# Side-chain changes in a minibinder against a SUKH-3 domain protein

The target was a SUKH-3 domain containing protein from Streptomycetaceae.

Target sequence: MTREGRALPDGWTVDRLRAHSGDTRAVALCPDRLVYVEDGSGGDPEPLHPSYVLAFGELCLVDHDGEWYMGSLRDDGSVACWASYGSDLAEAIRSL

Starting binder sequence: MEELARLIRRELEELARERGLEAEISAVYDPYTNWIPIEALFRARGFSARFTARILAPRPGRSSELDRQRIARARISARREIRARRAQ

Structure prediction before any mutation:
Amino acid sequence: MTREGRALPDGWTVDRLRAHSGDTRAVALCPDRLVYVEDGSGGDPEPLHPSYVLAFGELCLVDHDGEWYMGSLRDDGSVACWASYGSDLAEAIRSL
Amino acid sequence: MEELARLIRRELEELARERGLEAEISAVYDPYTNWIPIEALFRARGFSARFTARILAPRPGRSSELDRQRIARARISARREIRARRAQ
């Protein structure tokens, strides 16, 4: 069994992501990438270490500490997060 | 930062008015974390919907486009929560 960067949370498939979001581009990305909270006031970005990175075009949802963060997929492949929508992935997808 | 929080409150109040709902809305900048926690409760006779989120406040002088995007996302998210509850 290969370890790939396309892991999905239990109960979710790419088809379910696409159906629930209404976005046929929805895809799981490799979580082994730079993911951080965007610079707010006065500090270096806080790195995150997600288990999942779900992309819906240029918007991403990533898990951190039991919550789903929303961020932007940058041209260099990093994800810069700036919102959090709680612990329920279905609710977070509705926030897209 | 207080300005962005105020604009989010206003946008969610406008959403409530457009939908004929009463609303209790909290969006208050937290200077210790630089986040704006948001909680909104939308109500009408026999109906309620609760929306919660946190949005990172941008640095002063950042593009107004980022502010507009964050306000728009909060409104879209709240509207979808209202729709989900009305479909029950």
């Amino acid at each position: 069994m290969t370890r790939e960067g396309r892991a999905l949370p239990d109960g979710w498939t790419v088809d379910r992501l696409r159906a629930h979001s209404g976005d046929t581009r929805a895809v799981a990305l490799c979580p082994d990438r730079l993911v951080y909270v965007e610079d707010g006031s006065g500090g270096d970005p806080e790195p995150l270490h997600p288990s999942y990175v779900l992309a819906f075009g240029e918007l991403c949802l990533v898990d951190h500490d039991g919550e789903w963060y929303m961020g932007s997929l940058r041209d260099d492949g990093s994800v810069a997060c700036w919102a959090s929508y709680g612990s329920d992935l279905a609710e977070a997808i509705r926030s897209l | 930062m207080e300005e962005l929080a105020r604009l989010i409150r206003r946008e969610l109040e406008e959403l409530a008015r457009e939908r004929g709902l009463e609303a209790e809305i909290s969006a208050v900048y937290d200077p210790y974390t630089n986040w704006i926690p948001i909680e909104a409760l939308f109500r009408a006779r026999g109906f309620s919907a609760r929306f919660t989120a946190r949005i990172l406040a941008p640095r002063p002088g950042r593009s107004s486009e980022l502010d507009r995007q964050r306000i728009a996302r909060a409104r879209i998210s709240a509207r979808r929560e209202i729709r989900a509850r009305r479909a029950q």

All structures and binding effects described here are computed estimates that experiments would still have to confirm.

## Ala53His

When Ala53His was introduced, the predicted verdict for binding was impairment. Ala53, on the binder's third strand, had packed against the target's Tyr85. With histidine there, the complex could not be modelled reliably. A methyl group fits where an imidazole ring may not, so crowding was a plausible cause.

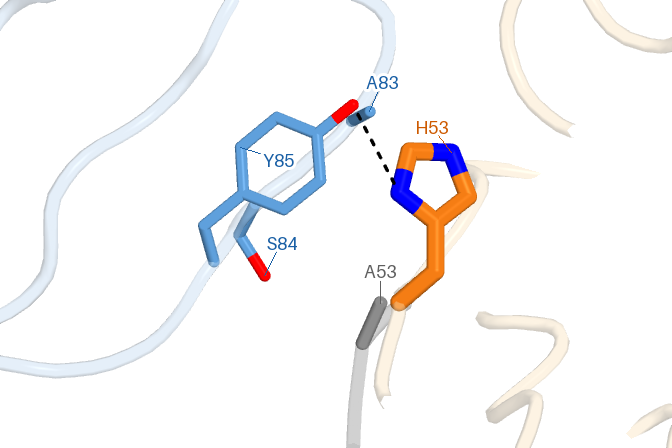
Ala53His beside the target's Ala83, Ser84 and Tyr85, with the old side chain gray, the new one orange and target residues blue. Only one of the repeated predictions is pictured each time, with dashes for its possible hydrogen bonds; the description keeps to bonds found in a majority of the models.

## Leu56Tyr

The binder was given Leu56Tyr, and the computed outcome was a decline in binding. On the same strand, Leu56 had nestled against the target's Val37, Glu38 and Trp82, and its backbone had hydrogen-bonded to that of Trp82. The variant had no dependable placement on the target. The longer, more rigid tyrosine may have fitted poorly enough to disturb the strand pairing.

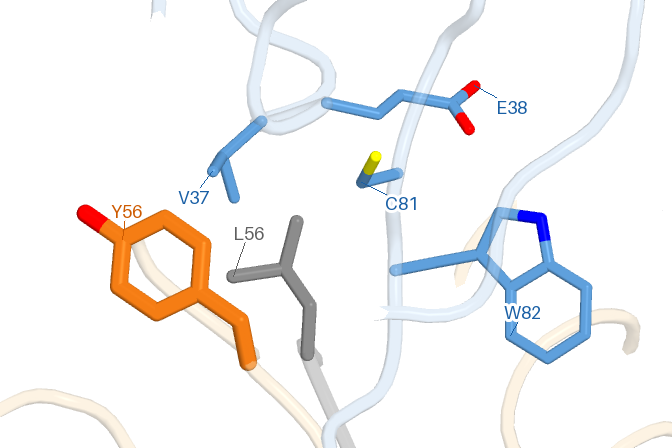
Leu56Tyr with the target's Val37, Glu38, Cys81 and Trp82.

## Gln69Asn and Arg70Glu

Carrying Gln69Asn and Arg70Glu, the modelled complex appeared less stable than with the parent sequence. In the binder's second helix, Gln69 had made no lasting contact, whereas Arg70 had formed a salt bridge with the target's Glu38 and lain against its Trp82. The variant's position was uncertain. Putting one carboxylate near another could have caused repulsion, but the two changes were not tested separately.

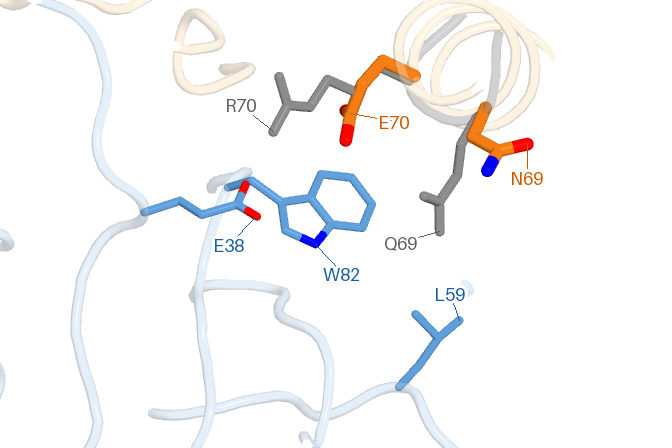
Gln69Asn and Arg70Glu laid onto the parent's pose, with the target's Glu38, Leu59 and Trp82.

## Arg54Val

For binding to the target, Arg54Val was predicted to be harmful. Arg54, on the binder's third strand, had formed a salt bridge with the target's Glu67 and a hydrogen bond to its Tyr69, while resting on its Ser84 and pairing with that residue's backbone. No trustworthy arrangement emerged with valine. Although valine suits strands, it lacks the reach and charge that those polar partners probably required.

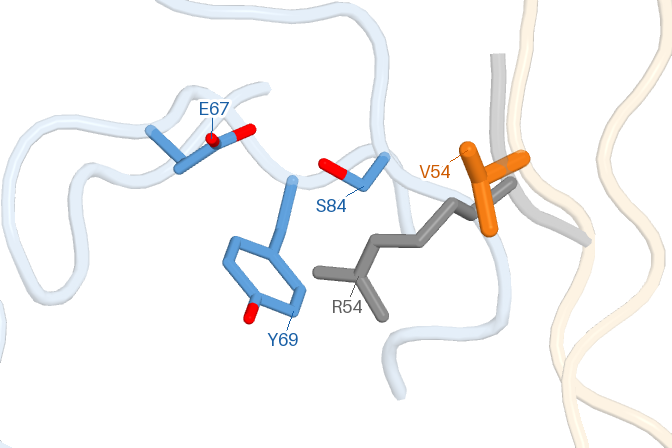
Arg54Val with the target's Glu67, Tyr69 and Ser84.

## Arg62Gln

Arg62Gln was essentially neutral for predicted binding. Neither side chain at this binder loop position held a persistent contact, although the binder's Arg59 gained a hydrogen bond to the backbone of the target's Asp39. The charge at position 62 seemed dispensable here, and the parent sequence was retained.

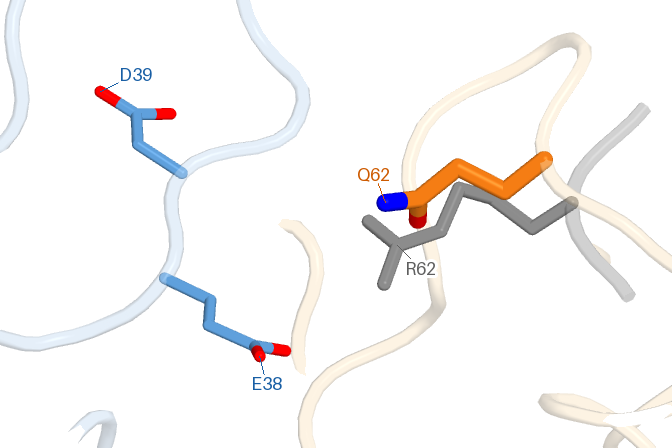
Arg62Gln near the target's Glu38 and Asp39.

## Arg59His and Arg73Tyr

With Arg59His and Arg73Tyr together, the prediction was impaired binding. The binder's loop residue Arg59 had touched the target's Asp39 and formed a salt bridge with it. Arg73, in the second helix, had leaned on the target's Trp82 and hydrogen-bonded to the backbone of its Ser95 and Leu96. The variant could not be placed with confidence. Both changes exchanged a flexible cation for a largely uncharged ring, and either or both could have been responsible.

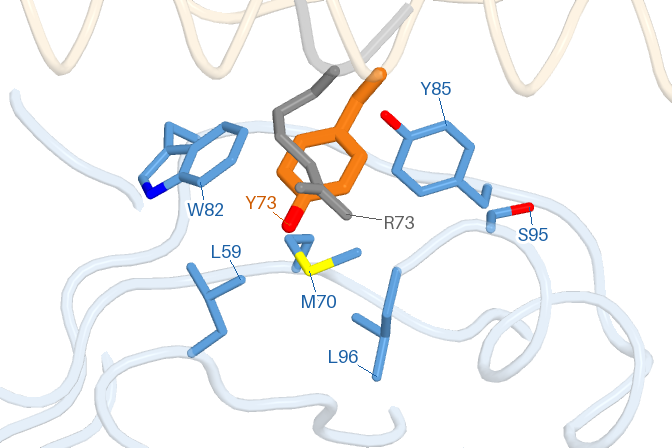
Arg73Tyr with the target's Leu59, Met70, Trp82, Tyr85, Ser95 and Leu96.

## Gln69Tyr

Introducing Gln69Tyr brought a predicted impairment of binding. Gln69, in the second helix, had held no regular contact with the target, yet tyrosine left the binding arrangement unresolved. Lost contacts could not explain this, though a bulky ring may have intruded on the closely packed area around the target's Trp82.

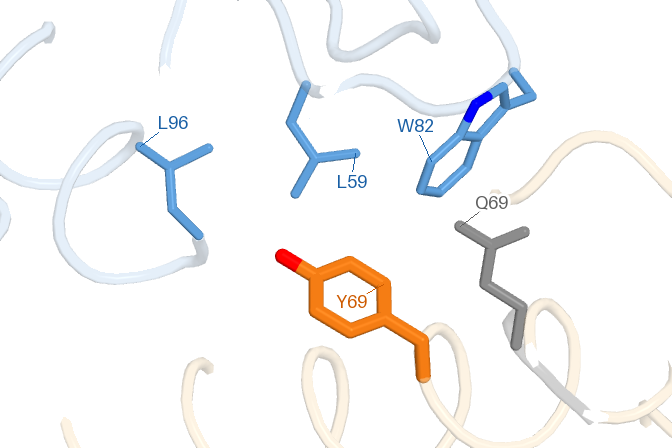
Gln69Tyr near the target's Leu59, Trp82 and Leu96.

## Asn34Asp

The next change was Asn34Asp, and computed binding was about the same. Asn34, in a binder loop, had rested against the target's Gly40, while aspartate only grazed Gly40 and Ser41. The two side chains are similar in shape, and this light contact apparently mattered little. The parent sequence kept its asparagine.

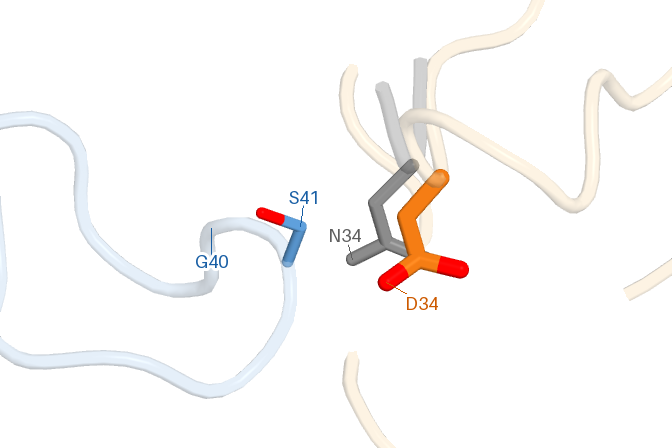
Asn34Asp beside the target's Gly40 and Ser41.

## Ser77Asp

Carrying Ser77Asp, the predicted complex looked less stable than the parent's. Ser77, in the second helix, had fitted against the target's Tyr85 and Ser95 and hydrogen-bonded to the Ser95 backbone. Aspartate gave no reliable model of the complex. It is larger than serine, costly to bury and normally unable to donate a side-chain hydrogen bond, any of which could have counted against it.

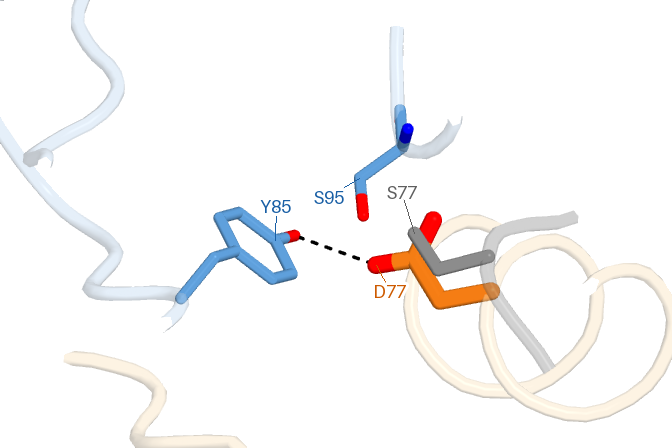
Ser77Asp with the target's Tyr85 and Ser95.

## Asp67Tyr

For modelled binding, Asp67Tyr was beneficial, and the variant became the parent sequence. Neither residue at this position in the second helix made a sustained target contact. Elsewhere, the salt bridge to the target's Asp39 passed from the binder's Arg59 to its Arg62. The binder's Ala84 came to rest on the target's Arg94, while its Arg80 lost a hydrogen bond to the Arg94 backbone.

These exchanges did not clearly explain the gain. Removing a negative charge in the general vicinity of an acidic target loop may have helped indirectly.

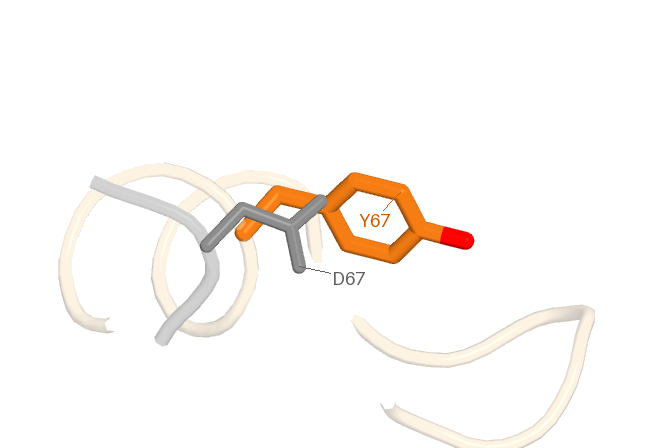
Asp67Tyr, with no target residue close enough to be drawn.

## Ile76Arg

Ile76Arg was roughly neutral for computed binding and was not carried forward. Both side chains, in the second helix, merely brushed the target's Leu96. The binder's Arg80 gained packing against the target's Arg94, but its Glu81 came near the like-charged target Glu91. The binder also lost the Arg62 salt bridge to the target's Asp39, along with Ser77's hydrogen bond and packing with the target's Tyr85. Contacts could evidently shift without much altering the prediction.

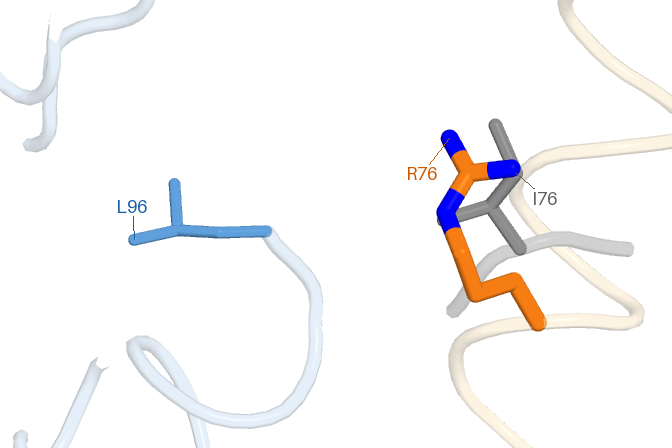
Ile76Arg beside the target's Leu96.

## Arg70Ile

The prediction for Arg70Ile was greatly impaired binding. Here the helix residue that bridged to the target's Glu38 and lay against its Trp82 was changed alone, and no credible bound position was found. Isoleucine offers a hydrophobic surface but neither the charge nor the length of arginine, which suggested that nonpolar packing was insufficient at this site.

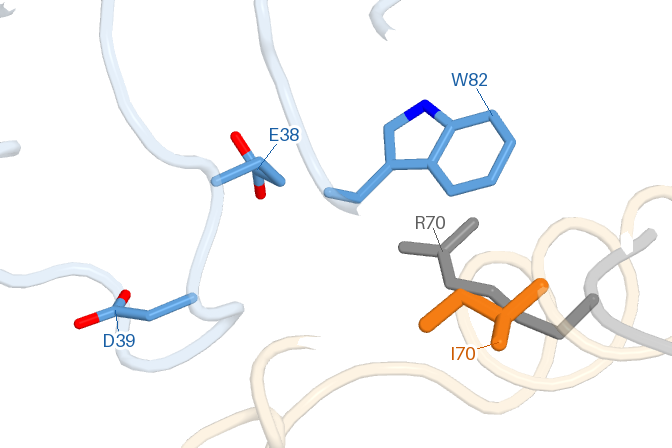
Arg70Ile with the target's Glu38, Asp39 and Trp82.

## Arg73Leu

Once Arg73Leu was introduced, the computed verdict was weaker binding. In this parent sequence, the binder's Arg73 had packed against the target's Met70 and Trp82. Leucine might seem suited to such neighbors, but the variant's placement was unreliable. Arginine's length and flat, polar tip may both have mattered, a reading also consistent with the earlier variant containing Arg73Tyr.

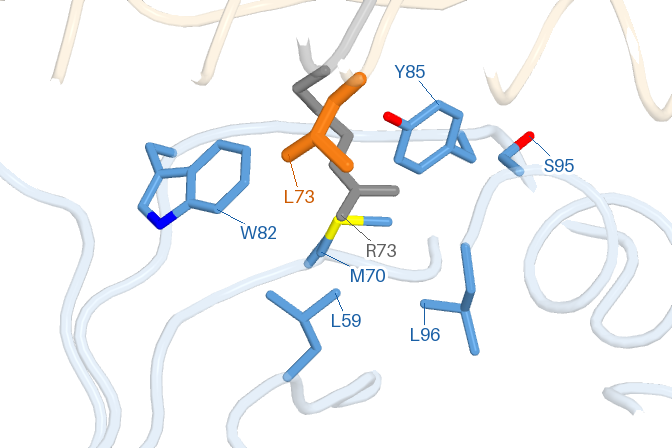
Arg73Leu with the target's Leu59, Met70, Trp82, Tyr85, Ser95 and Leu96.

## Leu66Lys and Gln69Glu

Leu66Lys and Gln69Glu were made together in the second helix, and the outcome was a large improvement in predicted binding. Leu66 had only skimmed the target's Asp39, whereas Lys66 formed a salt bridge with its Glu38. Gln69 had by now been lightly touching the target's Trp82, and Glu69 packed against it. The binder's Phe51 lost its contact with the target's Tyr85.

Lysine plausibly complemented the acidic loop, and glutamate kept glutamine's slender shape beside the tryptophan, though neither change could be credited alone. Both joined Asp67Tyr in the parent sequence.

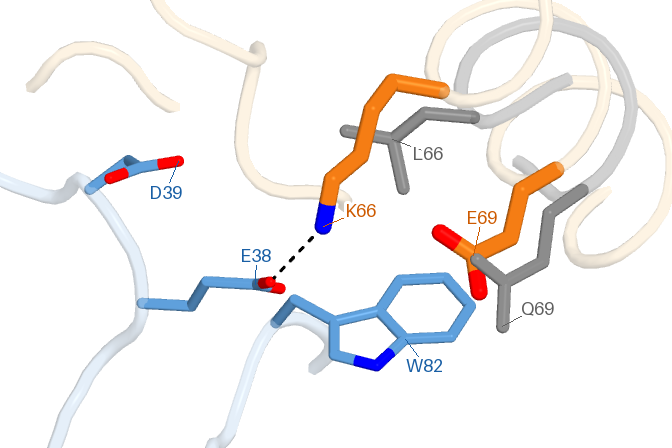
Leu66Lys and Gln69Glu with the target's Glu38, Asp39 and Trp82.

## Arg70Lys

Carrying Arg70Lys, the modelled complex appeared far less stable than with the parent sequence. The binder's Arg70 had still been engaging the target's Glu38 and Trp82, and lysine left the complex poorly defined despite keeping the positive charge. Arginine's planar guanidinium group can offer several hydrogen bonds and lie flat on an aromatic ring. Lysine, isoleucine and glutamate all lack that group, which could account for every result at this position.

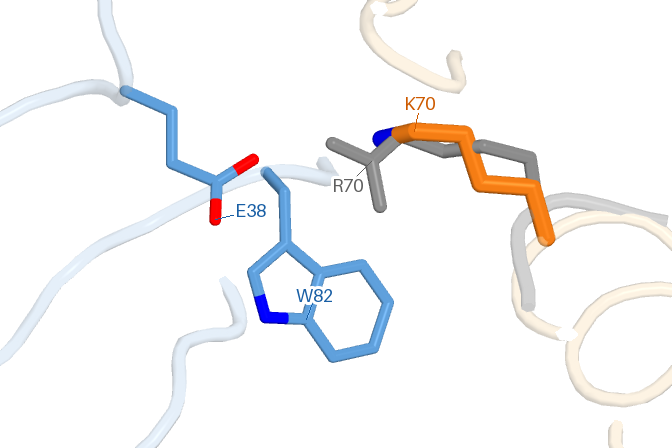
Arg70Lys with the target's Glu38 and Trp82.

## Arg85Gln

For binding, Arg85Gln was computed to be harmful. Neither side chain, near the end of the binder's second helix, kept up a target contact, and the binder's Arg59 even regained its salt bridge with the target's Asp39. The contacts did not explain the decline.

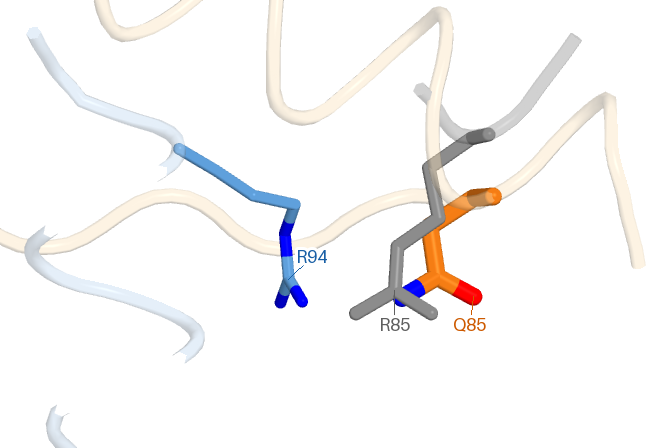
Arg85Gln near the target's Arg94.

## Arg62Tyr

Arg62Tyr was strongly unfavorable for predicted binding. In this parent sequence, the binder's loop residue Arg62 had only a marginal contact with the target's Asp39, while tyrosine packed against it. Closer contact was therefore no guarantee of benefit. Since glutamine had been tolerated in an earlier background, the aromatic ring seemed a likelier problem than the lost charge.

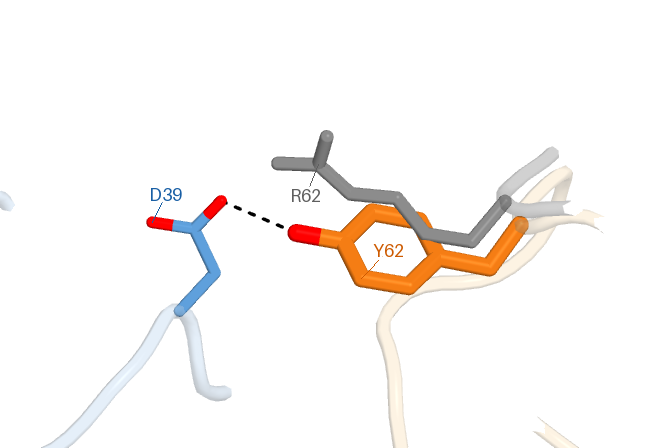
Arg62Tyr beside the target's Asp39.

## Arg54His

The model indicated severely impaired binding for Arg54His. Histidine preserved the third strand's backbone hydrogen bond with the target's Ser84. However, it lost arginine's salt bridge to the target's Glu67, the side-chain hydrogen bonds to Tyr69 and Ser84, and the packing on Ser84. The binder's Glu69 also stopped packing against the target's Trp82. Together with the valine result, this suggested that strand pairing needed support from a long, charged side chain.

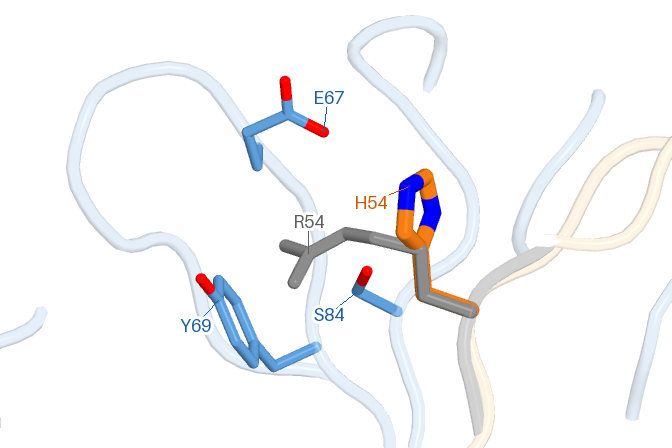
Arg54His with the target's Glu67, Tyr69 and Ser84.

## Arg79Glu

When Arg79Glu was introduced, the predicted verdict was improvement, and the change was kept. Neither residue at this position in the second helix had a stable target contact, so the interface offered no direct explanation. Glutamate may have eased repulsion within this arginine-rich helix.

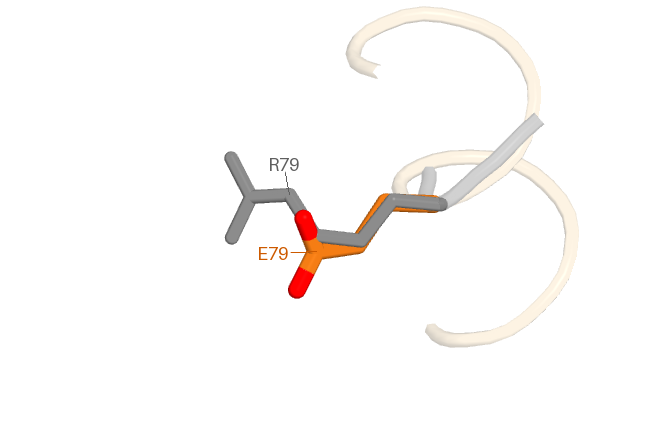
Arg79Glu, with no target residue near enough to be drawn.

## The final design

The best design carried Leu66Lys, Asp67Tyr, Gln69Glu and Arg79Glu. Its predicted binding was far better than that of the starting binder, and its interface was modelled with confidence.

Final binder sequence: MEELARLIRRELEELARERGLEAEISAVYDPYTNWIPIEALFRARGFSARFTARILAPRPGRSSEKYRERIARARISAEREIRARRAQ

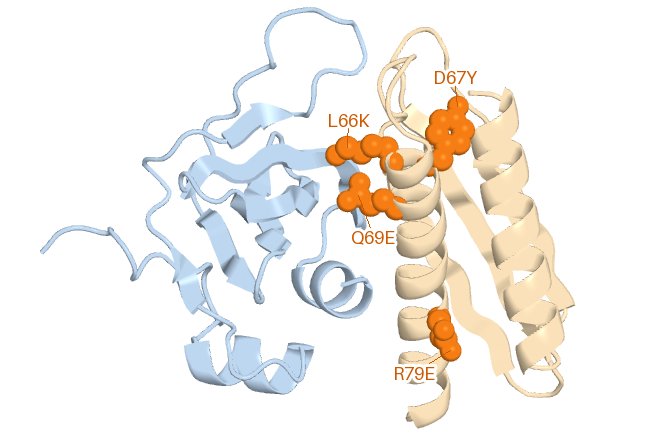
The whole final complex, with the target pale blue, the binder pale orange and side chains that differ from the start as orange spheres.

## What this target wants from a binder

The predictions favored a binder strand paired with the target's backbone at Trp82 and Ser84. Along that strand, they preferred a small Ala53 against the target's Tyr85, Arg54 reaching its Glu67 and Tyr69, and an aliphatic Leu56 against its Val37, Glu38 and Trp82. The binder's Trp35 also covered the target's Tyr69, Trp82 and Ala83, but was never varied.

From the second helix, they favored arginine specifically at position 70, meeting the target's Glu38 and Trp82, and Arg73 against its Met70 and Trp82. A small, uncharged Ser77 suited the space by the target's Tyr85 and Ser95. Lys66 and Glu69 were favored as a pair, contacting the target's Glu38 and Trp82 respectively. The binder's Arg59 lay on the target's Asp39 and Gly40, and its Arg80 and Glu81 engaged the target's Arg94, though none of these was tested alone.

The predictions argued against replacing the binder's Arg54, Arg70 or Arg73, placing the tested rings at positions 53, 56, 62 or 69, or putting aspartate at 77. They also favored Tyr67, Glu79 and Arg85 in the binder, although none held a lasting contact with the target.